Side-chain replacements in an antibody Fv directed at an HPr domain

The target, an HPr domain-containing protein from Eubacteriales, has the sequence: MQSFKFIVKDPVGFHARPVSKLVQEALAFQSNITLKFFDTSVNLKSIFSVLALAVPTNSQIEIIVDGIDEASAIDHLKKILESL

The starting Fv has the sequences: VH: EVKLHQSGAELVNPGASVKISCKAPGYNFTGQFAEWVKQRPGHGLEWIGEIFEVLGLTNYNEKFKDKATFTADTSSNTAYMQLSSLTSDDSAVYYCAKLFFRYWGQGTTVTVSS VL: DIELTQSPSSMYASLGERVTITCKASQDVSFLLNWFQQKPGKSPKTLIYHADKLLDGVPSRFSGSGSGQDYSLIISSLEFEDMGIYYCLQIHRYPDTFGGGTKLELK

Modelled complex:
Amino acid sequence: MQSFKFIVKDPVGFHARPVSKLVQEALAFQSNITLKFFDTSVNLKSIFSVLALAVPTNSQIEIIVDGIDEASAIDHLKKILESL
Amino acid sequence: EVKLHQSGAELVNPGASVKISCKAPGYNFTGQFAEWVKQRPGHGLEWIGEIFEVLGLTNYNEKFKDKATFTADTSSNTAYMQLSSLTSDDSAVYYCAKLFFRYWGQGTTVTVSS
Amino acid sequence: DIELTQSPSSMYASLGERVTITCKASQDVSFLLNWFQQKPGKSPKTLIYHADKLLDGVPSRFSGSGSGQDYSLIISSLEFEDMGIYYCLQIHRYPDTFGGGTKLELK
């Protein structure tokens, strides 16, 4: 199990386009991937669950990855999030 | 292998409208955008815009927002683009794409007669 | 709008040659750059996404590199089937924009 924290940069927050890009990349991995925002945790592979969080700009999130491919998933998801 | 299928070629009169379909049978694209692109000789490729199919949310290139209208039918997994008030400048090949341009449709040729 | 400038606009290359095509963006595109190939009369075929990720089913002789404003597509050993036009595409900022293309011809 590995995790990292990230501050959402998109000025509108986690709206449909950035969330769709992130979820699509997460679906490529076998690991369980959790997005945590305050006390709420959702499956990062669930587009509607992630959109429902309505994460605002400049908010901190945590990505938690647990599985056989967790190291490569962490590296990839960090890069994706920084590109958004 | 994701395979996108677009509706067939259109020959239309000036001032008419045309509606192009884009379908990805056998694939679940929940939470996906459908992208639309115009290609003409001498003008390269131009992004027309996109639709978030499941919620019907659209983003248009400002150049095309009075020309193109996007819709989607999630029950049939089909995205649509309607082009209105057609002129000779609208004669082109139109592509759909999904997964942020990882996969492309075969293209739909629209020819606006003189 | 982010302008993508490809170089060269056209080139001749021999079978087995290493080919490099570049794409320069007018602004940072933060790795959100794709490369695709289009053969005459055919639809586009994406080769590389997110600057350096090879799409499944694309031959390993294709690779991508770059960051910020400067990106490259590399064909390590040119094959006959690689003839066509290569485009870059950025999806970082609206509107999405395309390079002008690089026509690759044998010999």

Antibody residues are labelled HC (heavy chain) or LC (light chain) and numbered sequentially along each chain; unlabelled residues belong to the target. All structures and binding outcomes here are computed predictions, not assay results.

The site is largely helical. It comprises a charged stretch containing R17, K21 and E25, a hydrophobic patch formed by A16, I47, F48 and L51, and the C-terminal region around I80 and S83. The starting design is the first running best.

In the first round, the binder carrying HC E50→Y is predicted to fall far below the running best. The CDR-H2 glutamate lies against R17 and forms a salt bridge with it, whereas the variant yields no reliable pose. A bulky, neutral ring is probably a poor substitute for this carboxylate.

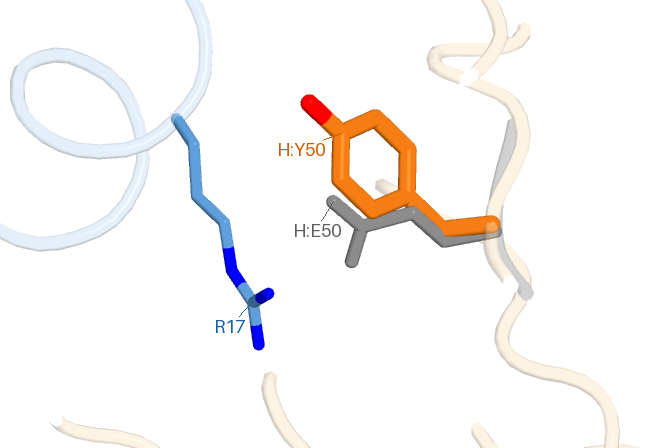
HC E50→Y beside R17, with the old side chain in gray, the new one in orange and target residues in blue, as in all close-ups. Here and below, any dashes link polar atoms that lie close in one sampled model; the description keeps to bonds found in a majority of the models.

With HC E53→L + LC I91→D, the modelled interaction gains strength. In CDR-L3, LC D91 keeps the backbone hydrogen bond to K21 and adds a salt bridge to it. HC 53 makes no lasting contact in either form, so the charge pair is the likelier cause, although it is not tested alone. Both replacements are retained.

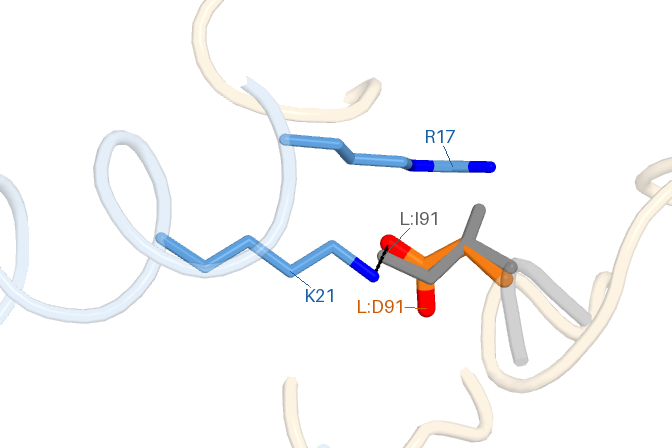
LC I91→D with R17 and K21.

The computed verdict on LC Y49→W + LC Y94→F is reduced binding. At framework position LC 49, tyrosine only grazes E25, while tryptophan rests against Q24 and E25; LC 94 lies against R17 either way. The salt bridge from HC R102 to E25 disappears, which may outweigh the added packing.

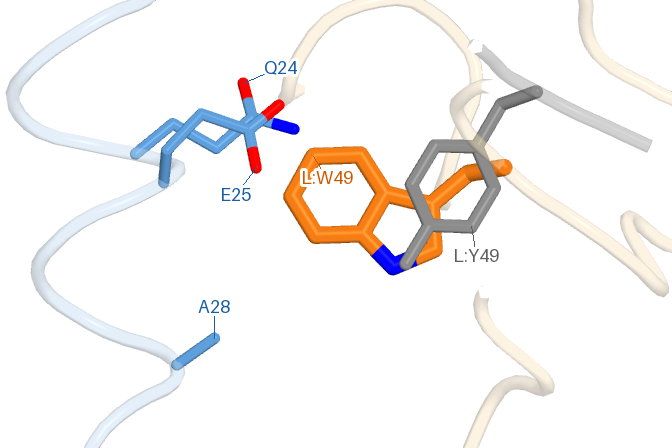
LC Y49→W with Q24, E25 and A28.

Carrying HC F100→A + LC D91→E, the binder is predicted to underperform the running best by a wide margin. No dependable pose emerges. Alanine removes the CDR-H3 ring that spans R17, S20 and K21, while glutamate lengthens the acid paired with K21.

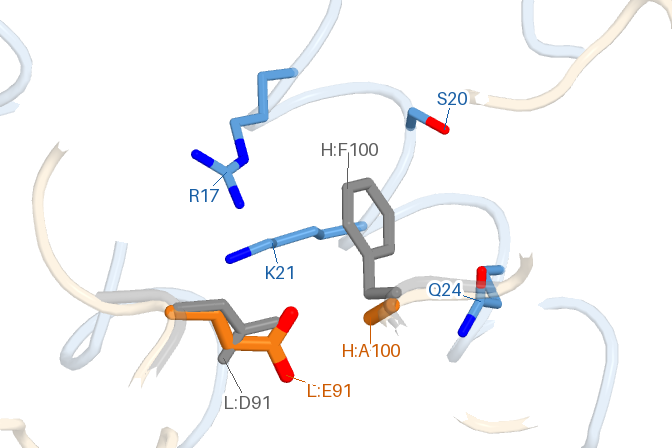
HC F100→A + LC D91→E laid onto the earlier design's pose, with R17, S20, K21 and Q24.

The variant with LC D91→E alone roughly keeps the predicted strength of the running best. Glutamate preserves both the backbone hydrogen bond and the salt bridge to K21, implicating the loss of HC F100 in the previous round. LC D91 stays.

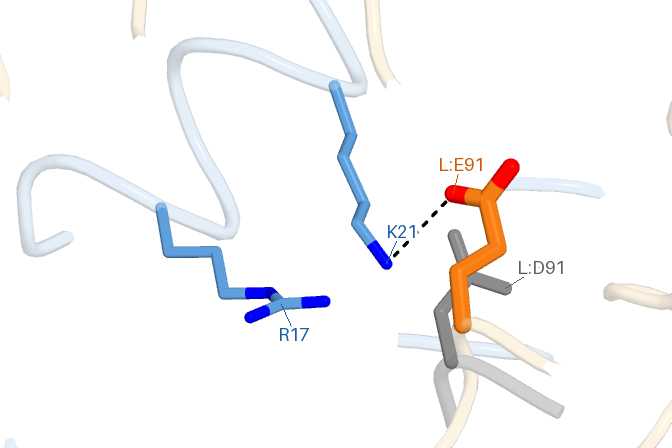
LC D91→E with R17 and K21.

For LC L32→W, the prediction is improved binding. The CDR-L1 leucine touches only S83, but tryptophan covers K21, I80, S83 and L84 and hydrogen-bonds to the side chain and backbone of S83. LC S30 and LC H50 also gain hydrogen bonds to S83, while LC H92 loses its own and LC D52 loses a salt bridge with K79. The broad indole, with its polar NH, appears to suit this mixed surface and is carried forward.

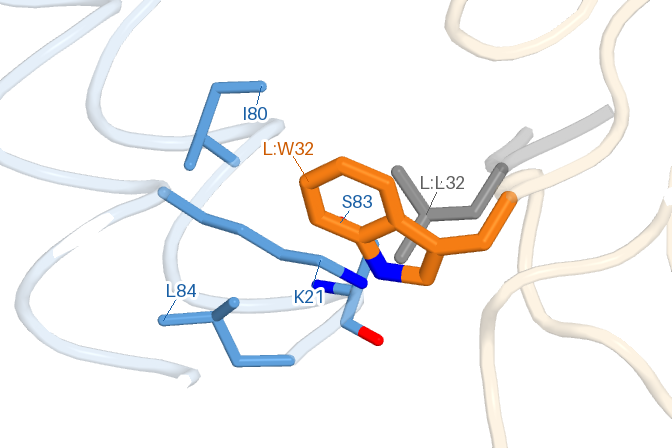
LC L32→W with K21, I80, S83 and L84.

The binder bearing LC D96→H underperforms the running best in the model. Histidine in CDR-L3 trades the salt bridge with R17 for packing and a hydrogen bond. Although LC D91 now also pairs with R17, a mostly neutral ring seems not to compensate for the missing charge.

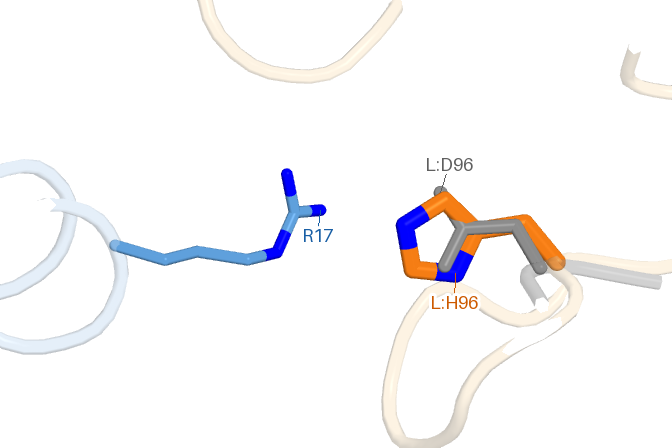
LC D96→H with R17.

The interaction made by the HC F52→L variant is computed to strengthen, and the replacement is adopted. Phenylalanine in CDR-H2 contacts A16, I47 and L51, whereas leucine retains only I47; LC S30 also stops packing against S83. These contacts do not explain the gain.

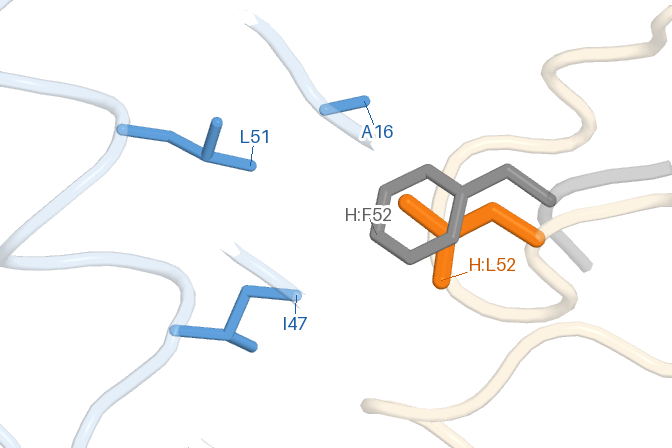
HC F52→L with A16, I47 and L51.

The modelled verdict on HC R102→L + LC S30→T is weaker binding. Leucine in CDR-H3 gives up the salt bridge with E25 and merely brushes Q24. Threonine keeps the hydrogen bond to the S83 backbone and adds packing there. The lost charge pair is the more plausible cause, as in the third round, though neither round isolates it.

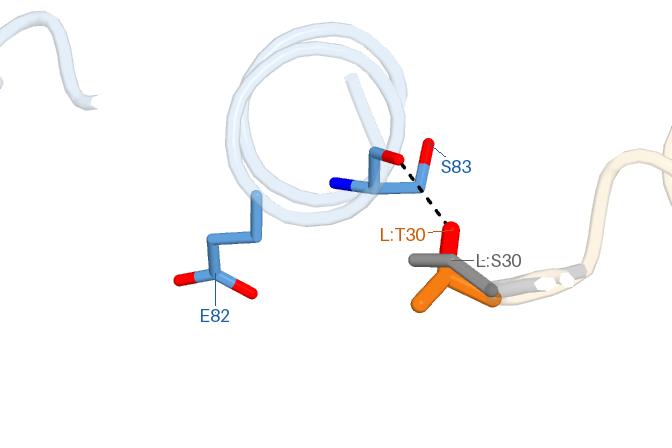
LC S30→T with E82 and S83.

With HC L57→I + LC Y94→T, the binder is expected to outperform the running best. Isoleucine turns a marginal CDR-H2 contact with A16 into hydrophobic packing, and threonine still lies against R17, which evidently needs no aromatic ring at LC 94. A salt bridge from HC E35 to R17 is lost. Both replacements are kept, their separate contributions unknown.

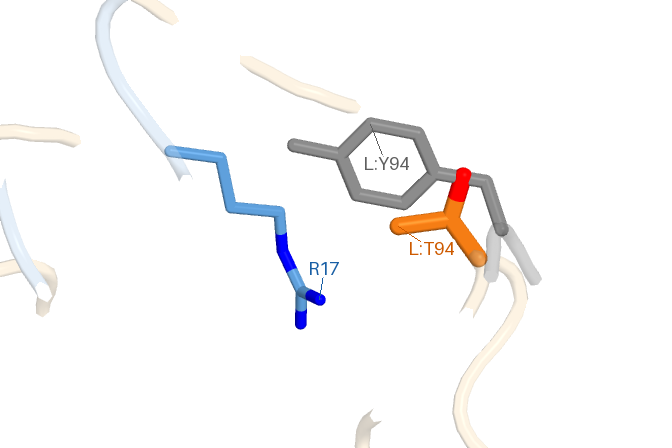
LC Y94→T with R17.

The HC G31→L + LC F31→I variant gains predicted strength, and the pair joins the running best. In CDR-H1, glycine scarcely meets S20 and I47, while leucine reaches F48. In CDR-L1, isoleucine settles against S83, which phenylalanine only skims. Nearby, LC H50 comes to rest on E25, HC E50 stops packing on R17, LC S30 moves its hydrogen bond from the S83 backbone to the side chain, and LC W32 loses its bond to that side chain. Closer nonpolar packing at either replaced position could account for the gain.

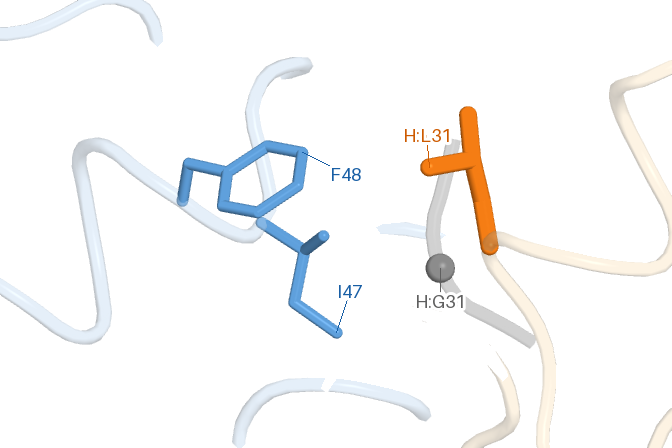
HC G31→L with I47 and F48.

For HC F100→L, the computed verdict is sharply reduced binding. Leucine keeps the contact with K21 but not those with R17 and S20, and the salt bridge from LC D91 to K21 breaks, although HC E50 again packs on R17. Together with the alanine variant, this suggests that hydrophobicity is insufficient and that the flat ring is needed to span these residues.

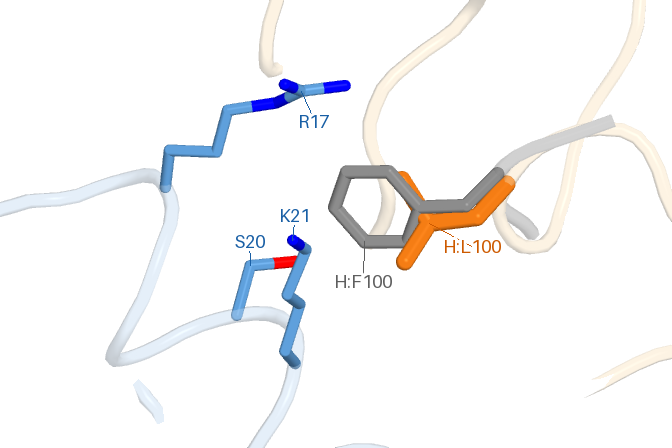
HC F100→L with R17, S20 and K21.

The binder carrying HC L55→E + LC D96→E is predicted to fall below the running best. The CDR-H2 leucine packs against F48, but glutamate makes only glancing contact with F48 and L51. LC E96 retains the salt bridge to R17 and adds packing, and LC H92 gains a backbone hydrogen bond to R17. A charge beside the hydrophobic patch is the likelier penalty, though the longer acid at LC 96 cannot be excluded.

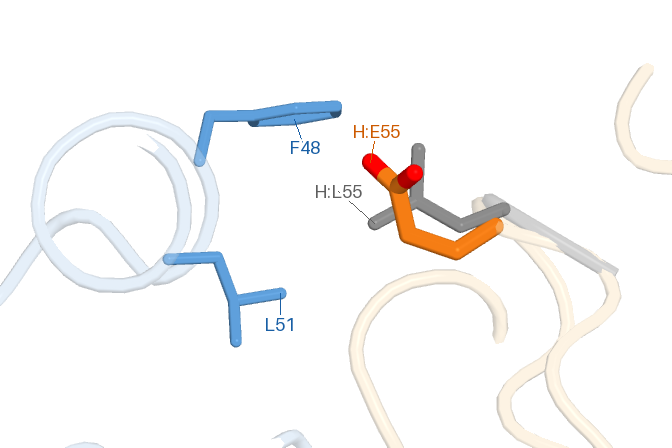
HC L55→E with F48 and L51.

With HC L55→Y, the modelled interaction keeps about the same strength. Tyrosine preserves the packing on F48 and extends it to L51, so either a ring or an aliphatic chain appears adequate here. Leucine is retained.

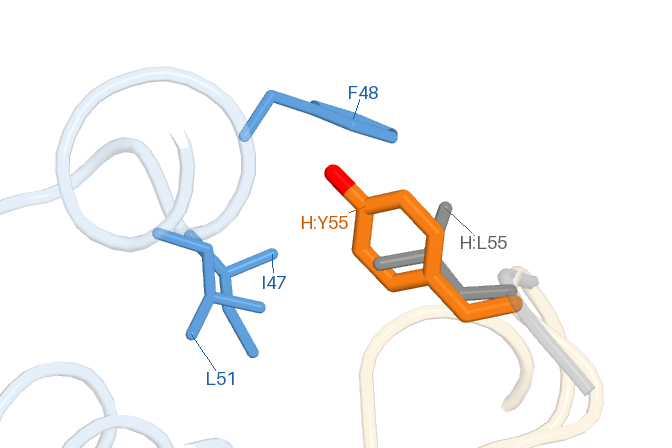
HC L55→Y with I47, F48 and L51.

The predicted verdict on HC Y27→F is essentially unchanged binding. The CDR-H1 tyrosine only just reaches F48 and phenylalanine makes no persistent contact, consistent with a peripheral position. The replacement is not adopted.

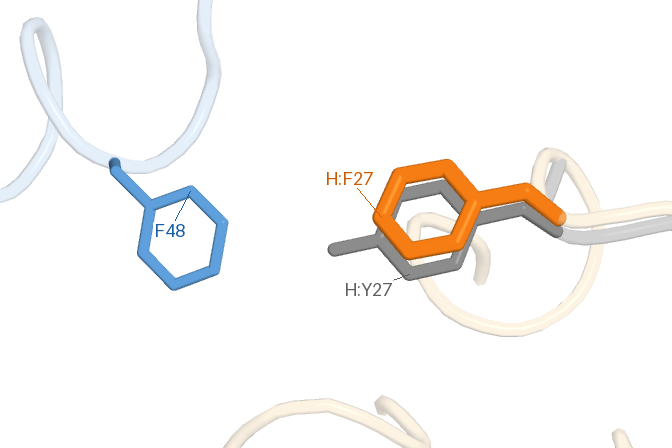
HC Y27→F with F48.

The best design overall combines HC G31→L + HC F52→L + HC E53→L + HC L57→I + LC F31→I + LC L32→W + LC I91→D + LC Y94→T. It has a confidently modelled interface and is predicted to bind far better than the starting Fv.

Its sequences are: VH: EVKLHQSGAELVNPGASVKISCKAPGYNFTLQFAEWVKQRPGHGLEWIGEILLVLGITNYNEKFKDKATFTADTSSNTAYMQLSSLTSDDSAVYYCAKLFFRYWGQGTTVTVSS VL: DIELTQSPSSMYASLGERVTITCKASQDVSIWLNWFQQKPGKSPKTLIYHADKLLDGVPSRFSGSGSGQDYSLIISSLEFEDMGIYYCLQDHRTPDTFGGGTKLELK

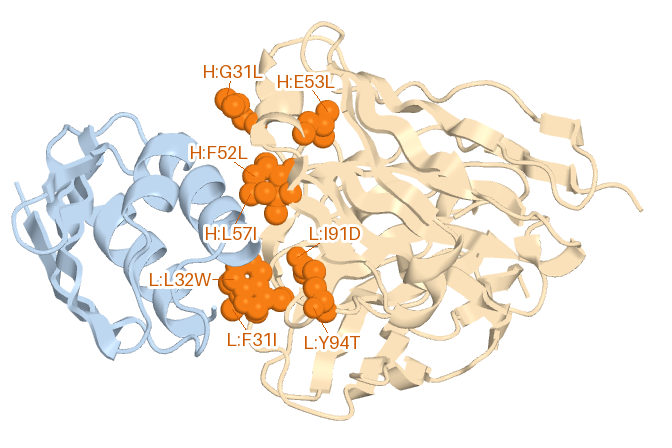
The final complex, with the target in pale blue, the binder in pale orange and side chains that differ from the start as orange spheres.

Against this target, the predictions favor complementary charges around an aromatic centre. HC F100 lies across R17, S20 and K21, with HC F33 alongside. Acids at HC 50 and LC 96 pair with R17, aspartate or glutamate at LC 91 with K21, and HC R102 with E25. On one flank, nonpolar side chains at HC 31, 52, 54, 55 and 57 cover A16, I47 and F48. On the other, tryptophan at LC 32 covers the C-terminal region, accompanied at S83 by LC S30 and LC I31. The predictions argue against shrinking HC F100 or neutralizing HC E50 or LC D96 and, less firmly, against disrupting the salt bridge to E25 or placing an acid beside F48.